Sequence variation in an antibody Fv directed at a sigma-70 domain-containing protein

The target is an RNA polymerase sigma-70 domain-containing protein from Gammaproteobacteria.

Target sequence: MEWLGELNPKQREVLARRFGLLGYEPSTLEDVGAEIGLTRERVRQIQVEALRRLREILSQQGLSLESLFNKLQ

Starting Fv, with the heavy chain (HC) and light chain (LC) each numbered sequentially: VH: QVQLVQSGAEVKKPGASVKVSCKAFGYTFTDFFIHWVRQAPGQGLEWVGWIYTGRGKTNYAQKFQGRVTMTRDTSISTAYMELSRLRSDDTAVYYCAREGETHDGLPIWGQGTMVTVSS VL: DIQMTQSPSSVSASVGDRVTIACRASESISDYLNWYQQRPGKAPQLLIYAADNLESGVPSRFSGSGSGTDFTLTINSLQPEDFATYYCQQSLEYPYTFGGGTKLEIK

Backbone model:
């Protein structure tokens, strides 16, 4: 989970709430947005950028985002 | 055109409450957050909080927690901010603002409502 | 809370000058930095969002740069309508916080 520390706090919270990480229950884009003060579209945009950044971090370590999310889902 | 229109200026005594309205035009009111930002005379800008108008959920800056209440009436596309137990340092222009469609900046602002608290 | 520090607090300049205004965040805010212009007696107007993106309708003489903690607003070739107060604001986390403002005055 140290890869999440490479994301900014907003990116990290969005991913954690979307995918049920860091003690959160998985939530929809709209429910995440309602909780953290962002429109559904802004949550979607932040998720896309967070996942893009996470792929870069993981590839530098020889890991894939897909294998990581298969373990979590 | 997208715009926010606020209620008129208010003069209040210490200890009273004030309720400022913010009517939205030109967009789907329930799809966006309304932020409230204030500015004391000659001072900078201070965020008060937001309301998600679709669900009514709110988030207040800690210094206003317990004194501010944000509500909305979706039938007339209007958001409200009520500040209670007023004191002289609450004298400010109070703005409502809406975030961008694709970014977090605040492109849409009401004209501001002057609230003066004096004994 | 994330504190935003602007400098200078005021600047005198002439029409046609190039002016830069600095904004520093107390911790990294990535590119979650917005710039506003406020003319006397008016509501703020958004100029720049996400550090370097020009809001629709804003003249191209305005530009933003920076990431992390240090940000700059640049105004090339000042016009008479640019004499106003400028604020930076972080949108990474609540409460949203603003810089103290920079008043741009005619020399």
């Amino acid at each position: 989970m140290e890869w999440l520390g490479e994301l900014n706090p907003k990116q990290r919270e969005v991913l954690a709430r979307r995918f049920g990480l860091l003690g959160y229950e998985p939530s929809t884009l709209e429910d995440v947005g309602a909780e953290i003060g962002l429109t559904r579209e802004r949550v979607r945009q932040i998720q896309v950028e967070a996942l893009r950044r996470l792929r870069e971090i993981l590839s530098q370590q020889g890991l894939s985002l897909e294998s990581l999310f298969n373990k979590l889902q | 055109q997208v715009q926010l229109v606020q209620s008129g200026a208010e003069v209040k005594k210490p200890g009273a409450s004030v309720k400022v309205s913010c009517k939205a035009f030109g967009y789907t009111f329930t799809d966006f957050f309304i932020h409230w930002v204030r500015q004391a005379p000659g001072q900078g800008l201070e965020w008060v909080g937001w309301i998600y108008t679709g669900r009514g959920k709110t988030n207040y800056a800690q210094k206003f927690q317990g004194r501010v209440t944000m509500t909305r009436d979706t039938s007339i596309s209007t958001a409200y901010m009520e500040l209670s137990r007023l004191r002289s340092d609450d004298t400010a222009v109070y703005y409502c603002a809406r975030e961008g469609e694709t970014h977090d900046g605040l492109p849409i602002w009401g004209q501001g409502t002057m609230v003066t608290v004096s004994s | 809370d994330i504190q935003m520090t602007q400098s200078p607090s005021s600047v005198s300049a002439s029409v046609g000058d190039r002016v830069t205004i600095a904004c520093r965040a107390s911790e990294s805010i990535s590119d979650y930095l917005n710039w506003y212009q406020q003319r006397p007696g008016k509501a703020p107007q958004l100029l720049i969002y996400a550090a370097d993106n020009l809001e629709s309708g804003v003249p191209s003489r305005f530009s933003g740069s920076g990431s992390g903690t240090d940000f700059t607003l640049t105004i090339n070739s000042l016009q008479p309508e640019d004499f106003a107060t400028y604020y930076c604001q972080q949108s990474l986390e609540y409460p949203y916080t603003f810089g103290g403002g920079t008043k741009l005055e005619i020399k």

The structures and binding effects described here, however plausible, are computed rather than measured.

Mutant 1. The edit HC K57→V, in CDR-H2, seems to hurt predicted binding severely. In the starting design, the lysine lies against target A34 and E35 and forms a salt bridge with E35. Valine is short, branched and uncharged, so it can reproduce neither the reach nor the ion pair. The mutant cannot be placed reliably on the target, which leaves this explanation an inference from the original contacts. The starting design remains the running best.

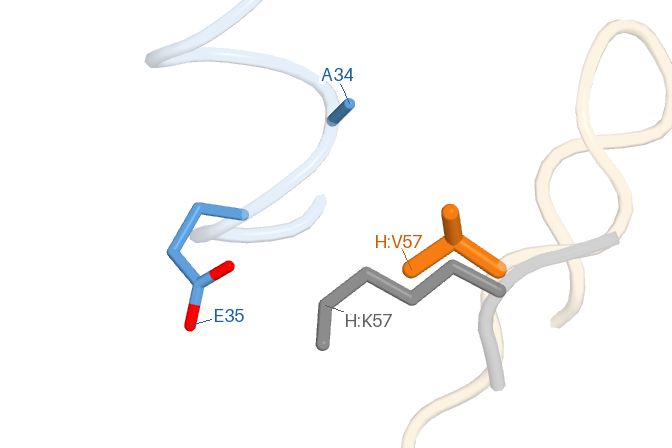
HC K57→V is overlaid on the earlier design's pose near target A34 and E35, with the old side chain in gray, the new one in orange and target residues in blue. These views use one predicted model apiece and draw its polar contacts as dashes; the description keeps to bonds found in a majority of the models.

Mutant 2. Predicted binding by the HC K57→Y mutant trails that of the running best by a wide margin. Tyrosine is much larger than valine and has a hydroxyl that could donate a hydrogen bond, but it offers no positive charge to target E35. No dependable model of the complex emerges. Size alone appears to be a poor substitute for the chemistry of lysine, which is retained.

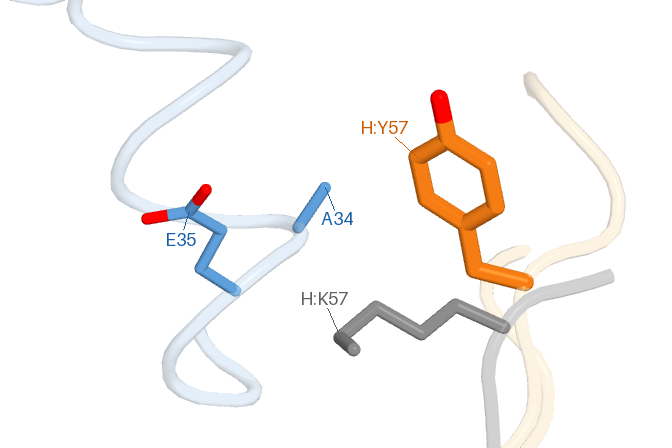
HC K57→Y is shown with target A34 and E35.

Mutant 3. For the LC L92→V mutant, altered in CDR-L3, binding to the target is expected to deteriorate sharply. The leucine rests on target N8 and P9, where a loop leads into a helix. Valine is also hydrophobic, but it is a carbon shorter and branches closer to the backbone, so it may fail to cover the same surface. Its own contacts are uncertain, and the edit is not carried forward.

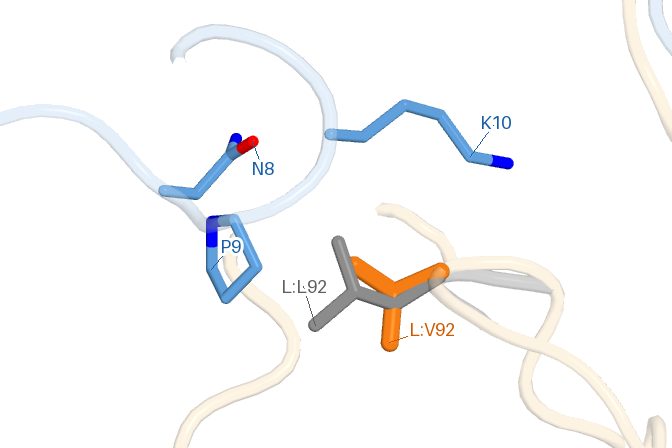
LC L92→V is superimposed on the earlier design's pose beside target N8, P9 and K10.

Mutant 4. The LC L92→S mutant is predicted to bind the target less tightly than the running best. A small, polar serine would give up most of the nonpolar surface that leucine presents to target N8 and P9. The penalty is clear, yet milder than with valine, so side-chain size alone does not order the outcomes. Without a trustworthy structure for either mutant, that difference remains unexplained. Leucine stays.

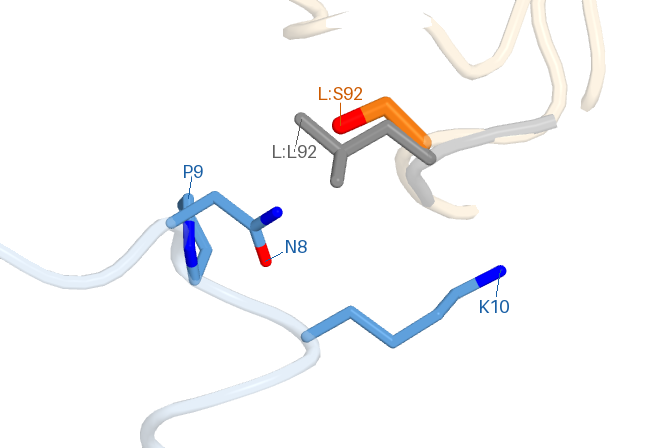
LC L92→S is laid onto the earlier design's pose with target N8, P9 and K10.

Mutant 5. The edit HC K57→T appears to do great harm to predicted binding. Threonine resembles valine in shape but carries a hydroxyl, and the mutant again has no well-defined position on the target. Aliphatic, aromatic and small polar replacements have now all fared badly, which suggests that the feature they all lack, a positive charge able to reach target E35, is important. The starting design is kept.

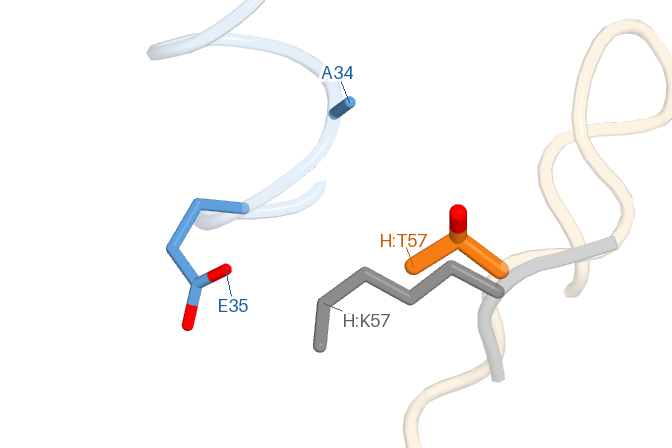
HC K57→T is overlaid on the earlier design's pose next to target A34 and E35.

Mutant 6. Computed binding by the LC S30→D mutant, altered in CDR-L1, far surpasses that of the running best. Serine only grazes target N8, whereas aspartate forms a hydrogen bond with it. A carboxylate extends further than a serine hydroxyl and is a good acceptor for an amide, which plausibly suits it to this asparagine. CDR-H3 also engages more closely in the model: HC T102 gains a backbone hydrogen bond to target Q45, and HC D104 settles against target R42. The benefit may therefore extend beyond the edited site. This mutant becomes the running best.

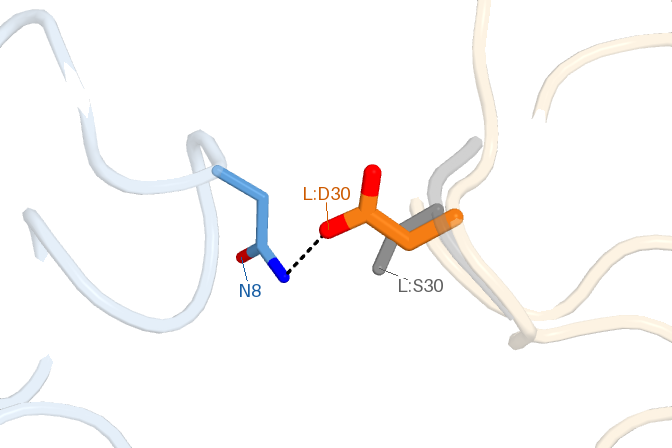
LC S30→D is shown with target N8.

Mutant 7. For the HC D104→Y mutant, altered in CDR-H3, modelled binding deteriorates greatly. In the running best, the aspartate sits against target R42 and forms a salt bridge with it. Tyrosine removes the negative charge and introduces a bulky ring beside this basic residue. Either change could be responsible, and the mutant complex is too uncertain to distinguish them. The edit is discarded.

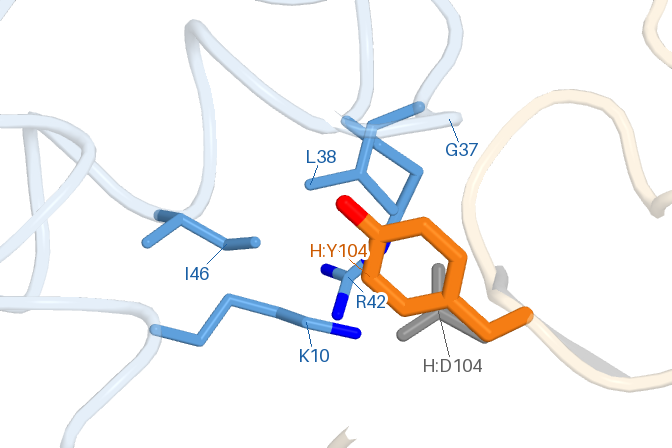
HC D104→Y is superimposed on the earlier design's pose among target K10, G37, L38, R42 and I46.

Mutant 8. The complex between the target and the LC L92→Y mutant is predicted to be much weaker than that of the running best. Leucine contacts both target N8 and P9, but tyrosine keeps only P9. Nearby, LC Y94 loses its hydrogen bond to the backbone of target I36. The larger, rigid ring probably alters how CDR-L3 sits on the target, so enlarging this side chain serves no better than shrinking it. The running best is unchanged.

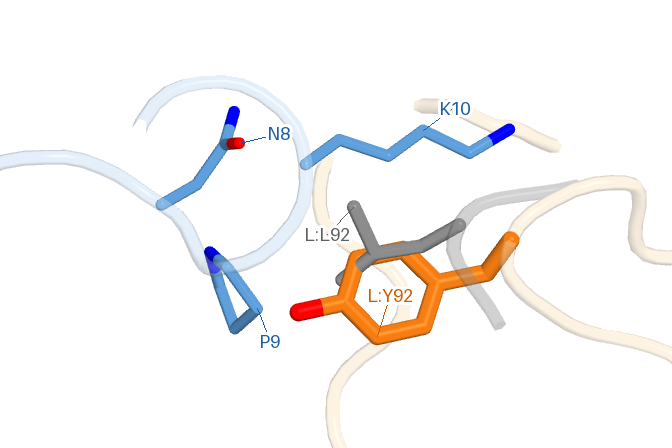
LC L92→Y appears alongside target N8, P9 and K10.

Mutant 9. The edit HC K57→S is computed to impair binding heavily. Serine forms a hydrogen bond to the backbone of target A34, but the lysine's packing against A34 and E35 and its salt bridge to E35 are gone. The neighbouring HC R55 also loses a salt bridge to target E30. A neutral hydrogen bond apparently cannot make up for weaker charge pairing between CDR-H2 and this acidic helix, and lysine is retained.

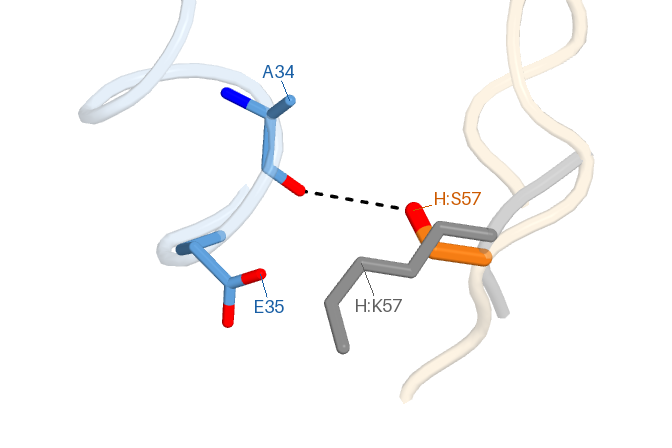
HC K57→S is shown with target A34 and E35.

Mutant 10. Predicted binding by the HC F33→L mutant, altered in CDR-H1, falls far short of that of the running best. Phenylalanine covers G37 and L38 in a target loop, whereas leucine reaches only G37. Other contacts disappear as well: the hydrogen bond from HC Y52 to target E30, the backbone hydrogen bond from HC T102 to target Q45, and the packing of HC D104 against target R42. Exchanging a flat ring for a branched side chain may disturb the seating of the surrounding HC loops. The edit is not adopted.

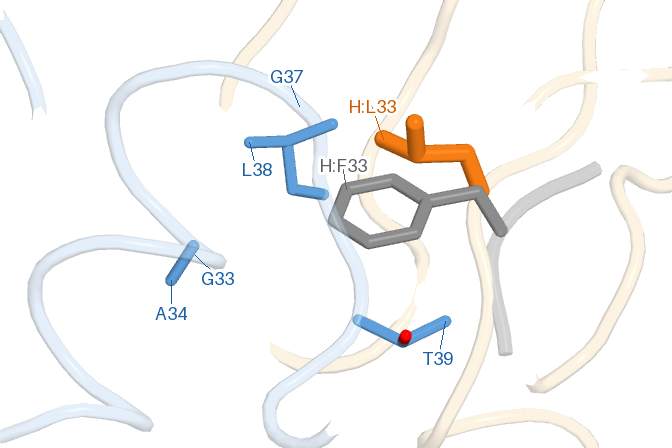
HC F33→L is shown with target G33, A34, G37, L38 and T39.

Mutant 11. For the mutant combining HC R55→W in CDR-H2 with LC Y32→Q in CDR-L1, binding is expected to worsen considerably. The arginine forms salt bridges with target E30 and D31 and touches A34, while the tyrosine lies against target K10. Tryptophan cannot supply the charge, and glutamine lacks an aromatic face for the lysine to rest on. The new contacts cannot be assigned with confidence, nor can the loss be attributed to either edit alone. Both are dropped.

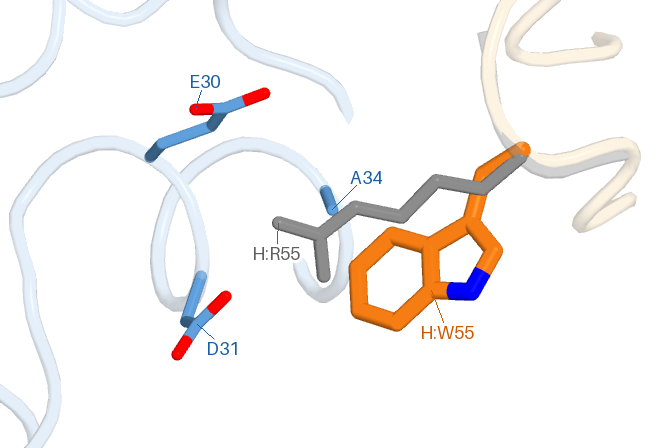
HC R55→W is laid onto the earlier design's pose near target E30, D31 and A34.

Mutant 12. With HC F33→L and LC L92→I together, the Fv is predicted to bind far less tightly than the running best. The original residues contact target G37 and L38, and target N8 and P9, respectively, and no reliable arrangement is found for their replacements. Isoleucine matches leucine in volume but branches nearer the backbone, which could change its fit. However, HC F33→L is already very damaging alone, so this mutant says little about isoleucine itself. Neither edit is kept.

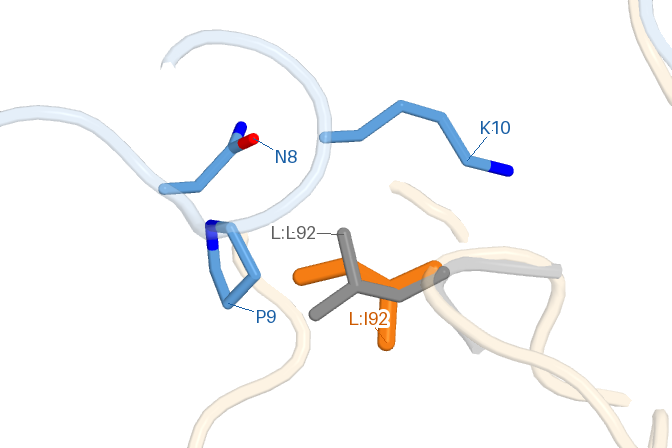
LC L92→I is overlaid on the earlier design's pose with target N8, P9 and K10.

Mutant 13. The edit LC E93→I, in CDR-L3, seems to help predicted binding. Glutamate makes only glancing contact with target P9, while isoleucine packs against it. The proline ring is a nonpolar surface with no hydrogen-bond donor to offer a carboxylate, so a hydrocarbon side chain is plausibly the better partner. The edit joins LC S30→D in the running best.

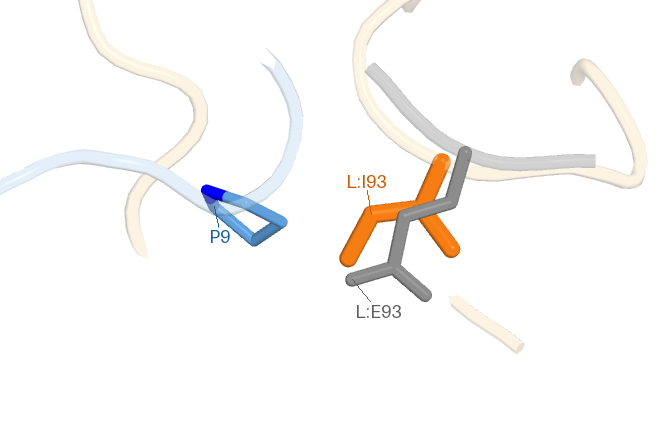
LC E93→I is shown with target P9.

Mutant 14. Modelled binding by the LC L92→N mutant lags far behind that of the running best, in which the leucine contacts target N8, P9 and K10. Asparagine has a similar branching pattern but ends in a polar amide, and the mutant's placement on the target is unresolved. Together with the valine, serine and tyrosine results, this suggests that the site depends on both the shape and the hydrophobicity of leucine, which stays in place.

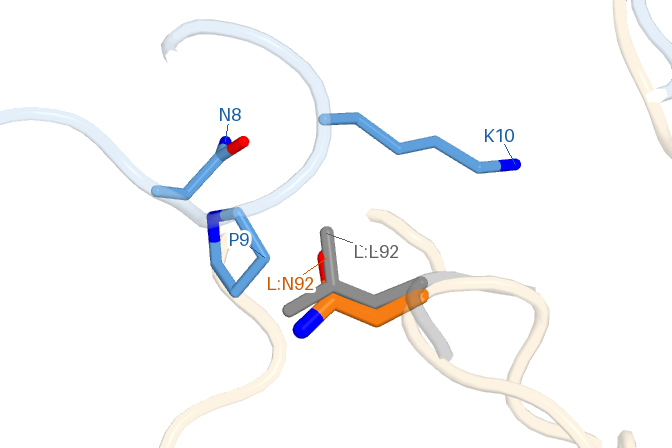
LC L92→N is superimposed on the earlier design's pose beside target N8, P9 and K10.

Mutant 15. For the mutant combining HC F33→S in CDR-H1 with HC E99→G in CDR-H3, binding is predicted to improve. Serine gives up the phenylalanine's contact with target L38, but stays against target G37 and forms a hydrogen bond to its backbone. Glycine loses the glutamate's contact with target T39 and makes no consistent contact of its own. Around them, HC F32 comes to rest on target T39, and HC Y52 on target G33 and A34's neighbouring loop residue G37. In exchange, HC T102 loses its backbone hydrogen bond to target Q45, HC D104 its packing against target R42, and LC Y94 its hydrogen bond to the backbone of target G37. The smaller residues may let the target loop settle differently, with serine exploiting the exposed backbone at G37. Neither edit is tested alone, so the gain belongs to the pair, and both enter the running best.

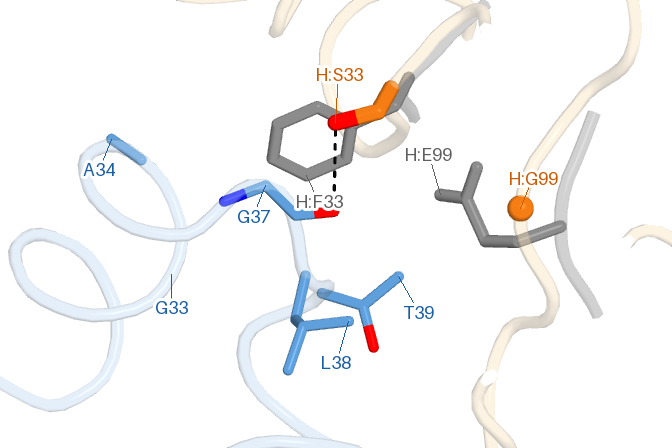
HC F33→S and HC E99→G are shown with target G33, A34, G37, L38 and T39.

Mutant 16. The HC H103→D mutant, altered in CDR-H3, is computed to bind about as tightly as the running best. Histidine and aspartate each merely brush target R42. An acid near an arginine might seem favorable, but no salt bridge forms in the model, and proximity alone appears to contribute little. The running best keeps its histidine.

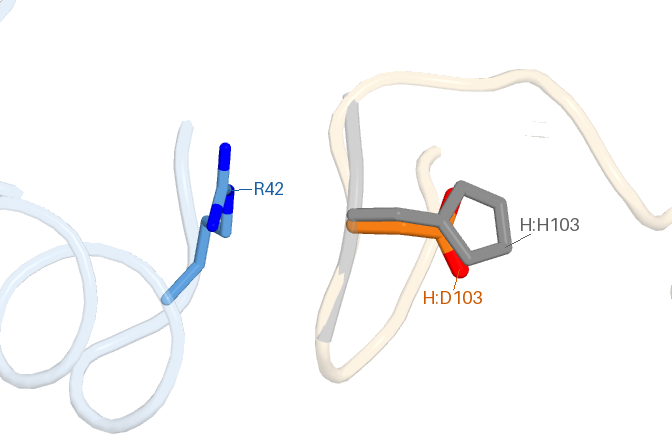
HC H103→D appears next to target R42.

Mutant 17. The paired CDR-H3 edits HC G100→L and HC D104→N appear to weaken predicted binding drastically. The glycine lies at the edge of contact with target T39, and the aspartate forms salt bridges with target K10 and R42. Leucine could crowd the target or restrict the conformation of CDR-H3, while asparagine preserves the aspartate's size but removes its charge. Loss of that charge would also fit the HC D104→Y result, although the present edits cannot be separated and their complex is poorly defined. Neither is carried forward.

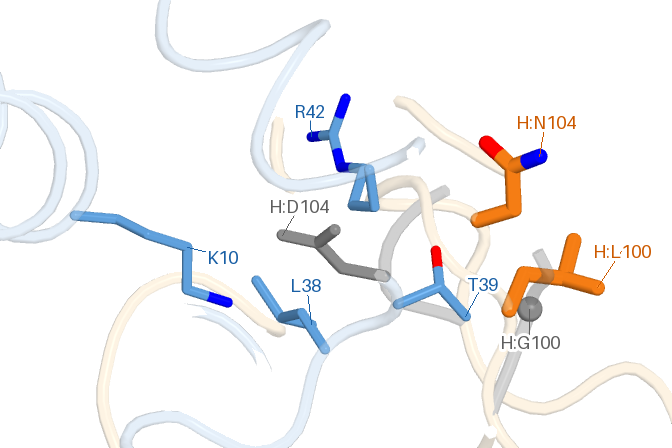
HC D104→N and HC G100→L are laid onto the earlier design's pose with target K10, L38, T39 and R42.

The best design overall is mutant 15, which carries HC F33→S, HC E99→G, LC S30→D and LC E93→I. It is predicted to bind far better than the starting Fv, and its interface is modelled with confidence.

Final sequence: VH: QVQLVQSGAEVKKPGASVKVSCKAFGYTFTDFSIHWVRQAPGQGLEWVGWIYTGRGKTNYAQKFQGRVTMTRDTSISTAYMELSRLRSDDTAVYYCARGGETHDGLPIWGQGTMVTVSS VL: DIQMTQSPSSVSASVGDRVTIACRASESIDDYLNWYQQRPGKAPQLLIYAADNLESGVPSRFSGSGSGTDFTLTINSLQPEDFATYYCQQSLIYPYTFGGGTKLEIK

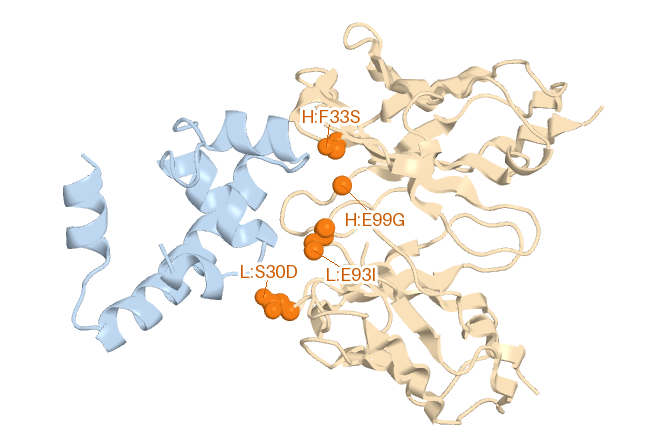
The whole final complex is shown with the target in pale blue, the binder in pale orange and the side chains that differ from the start as orange spheres.

Taken together, the predictions favor a binder that complements three regions of this target. The first is the acidic helix, where they favor long, basic side chains: HC R55 pairs with target D31, and HC K57 with target E35. Every neutral replacement tried at HC 57 is strongly disfavored, even one that makes a new hydrogen bond. The evidence for HC R55 is less direct, since it is changed only in a double mutant.

The second is the adjoining target loop from G37 to T39, which suits aromatic packing and hydrogen bonds involving the backbone. HC F32, W50 and Y52 lie against this loop and the end of the helix, while HC S33, HC E101 and LC Y94 form hydrogen bonds with target G37, T39 and I36, respectively. Serine at HC 33 is favored in combination with glycine at HC 99, whereas the seemingly conservative leucine is disfavored with HC E99 still present.

The third comprises target N8, P9 and K10, together with target R42. Here the predictions favor a hydrogen-bond acceptor, aspartate, at LC 30 and aliphatic side chains against the proline, specifically leucine at LC 92 and isoleucine at LC 93. LC Y32 and the backbone of LC S91 hold target K10, and an acidic HC D104 links that lysine to target R42. The changes to avoid, by these predictions, are those that neutralize the salt-bridging residues or make LC L92 shorter, bulkier or more polar.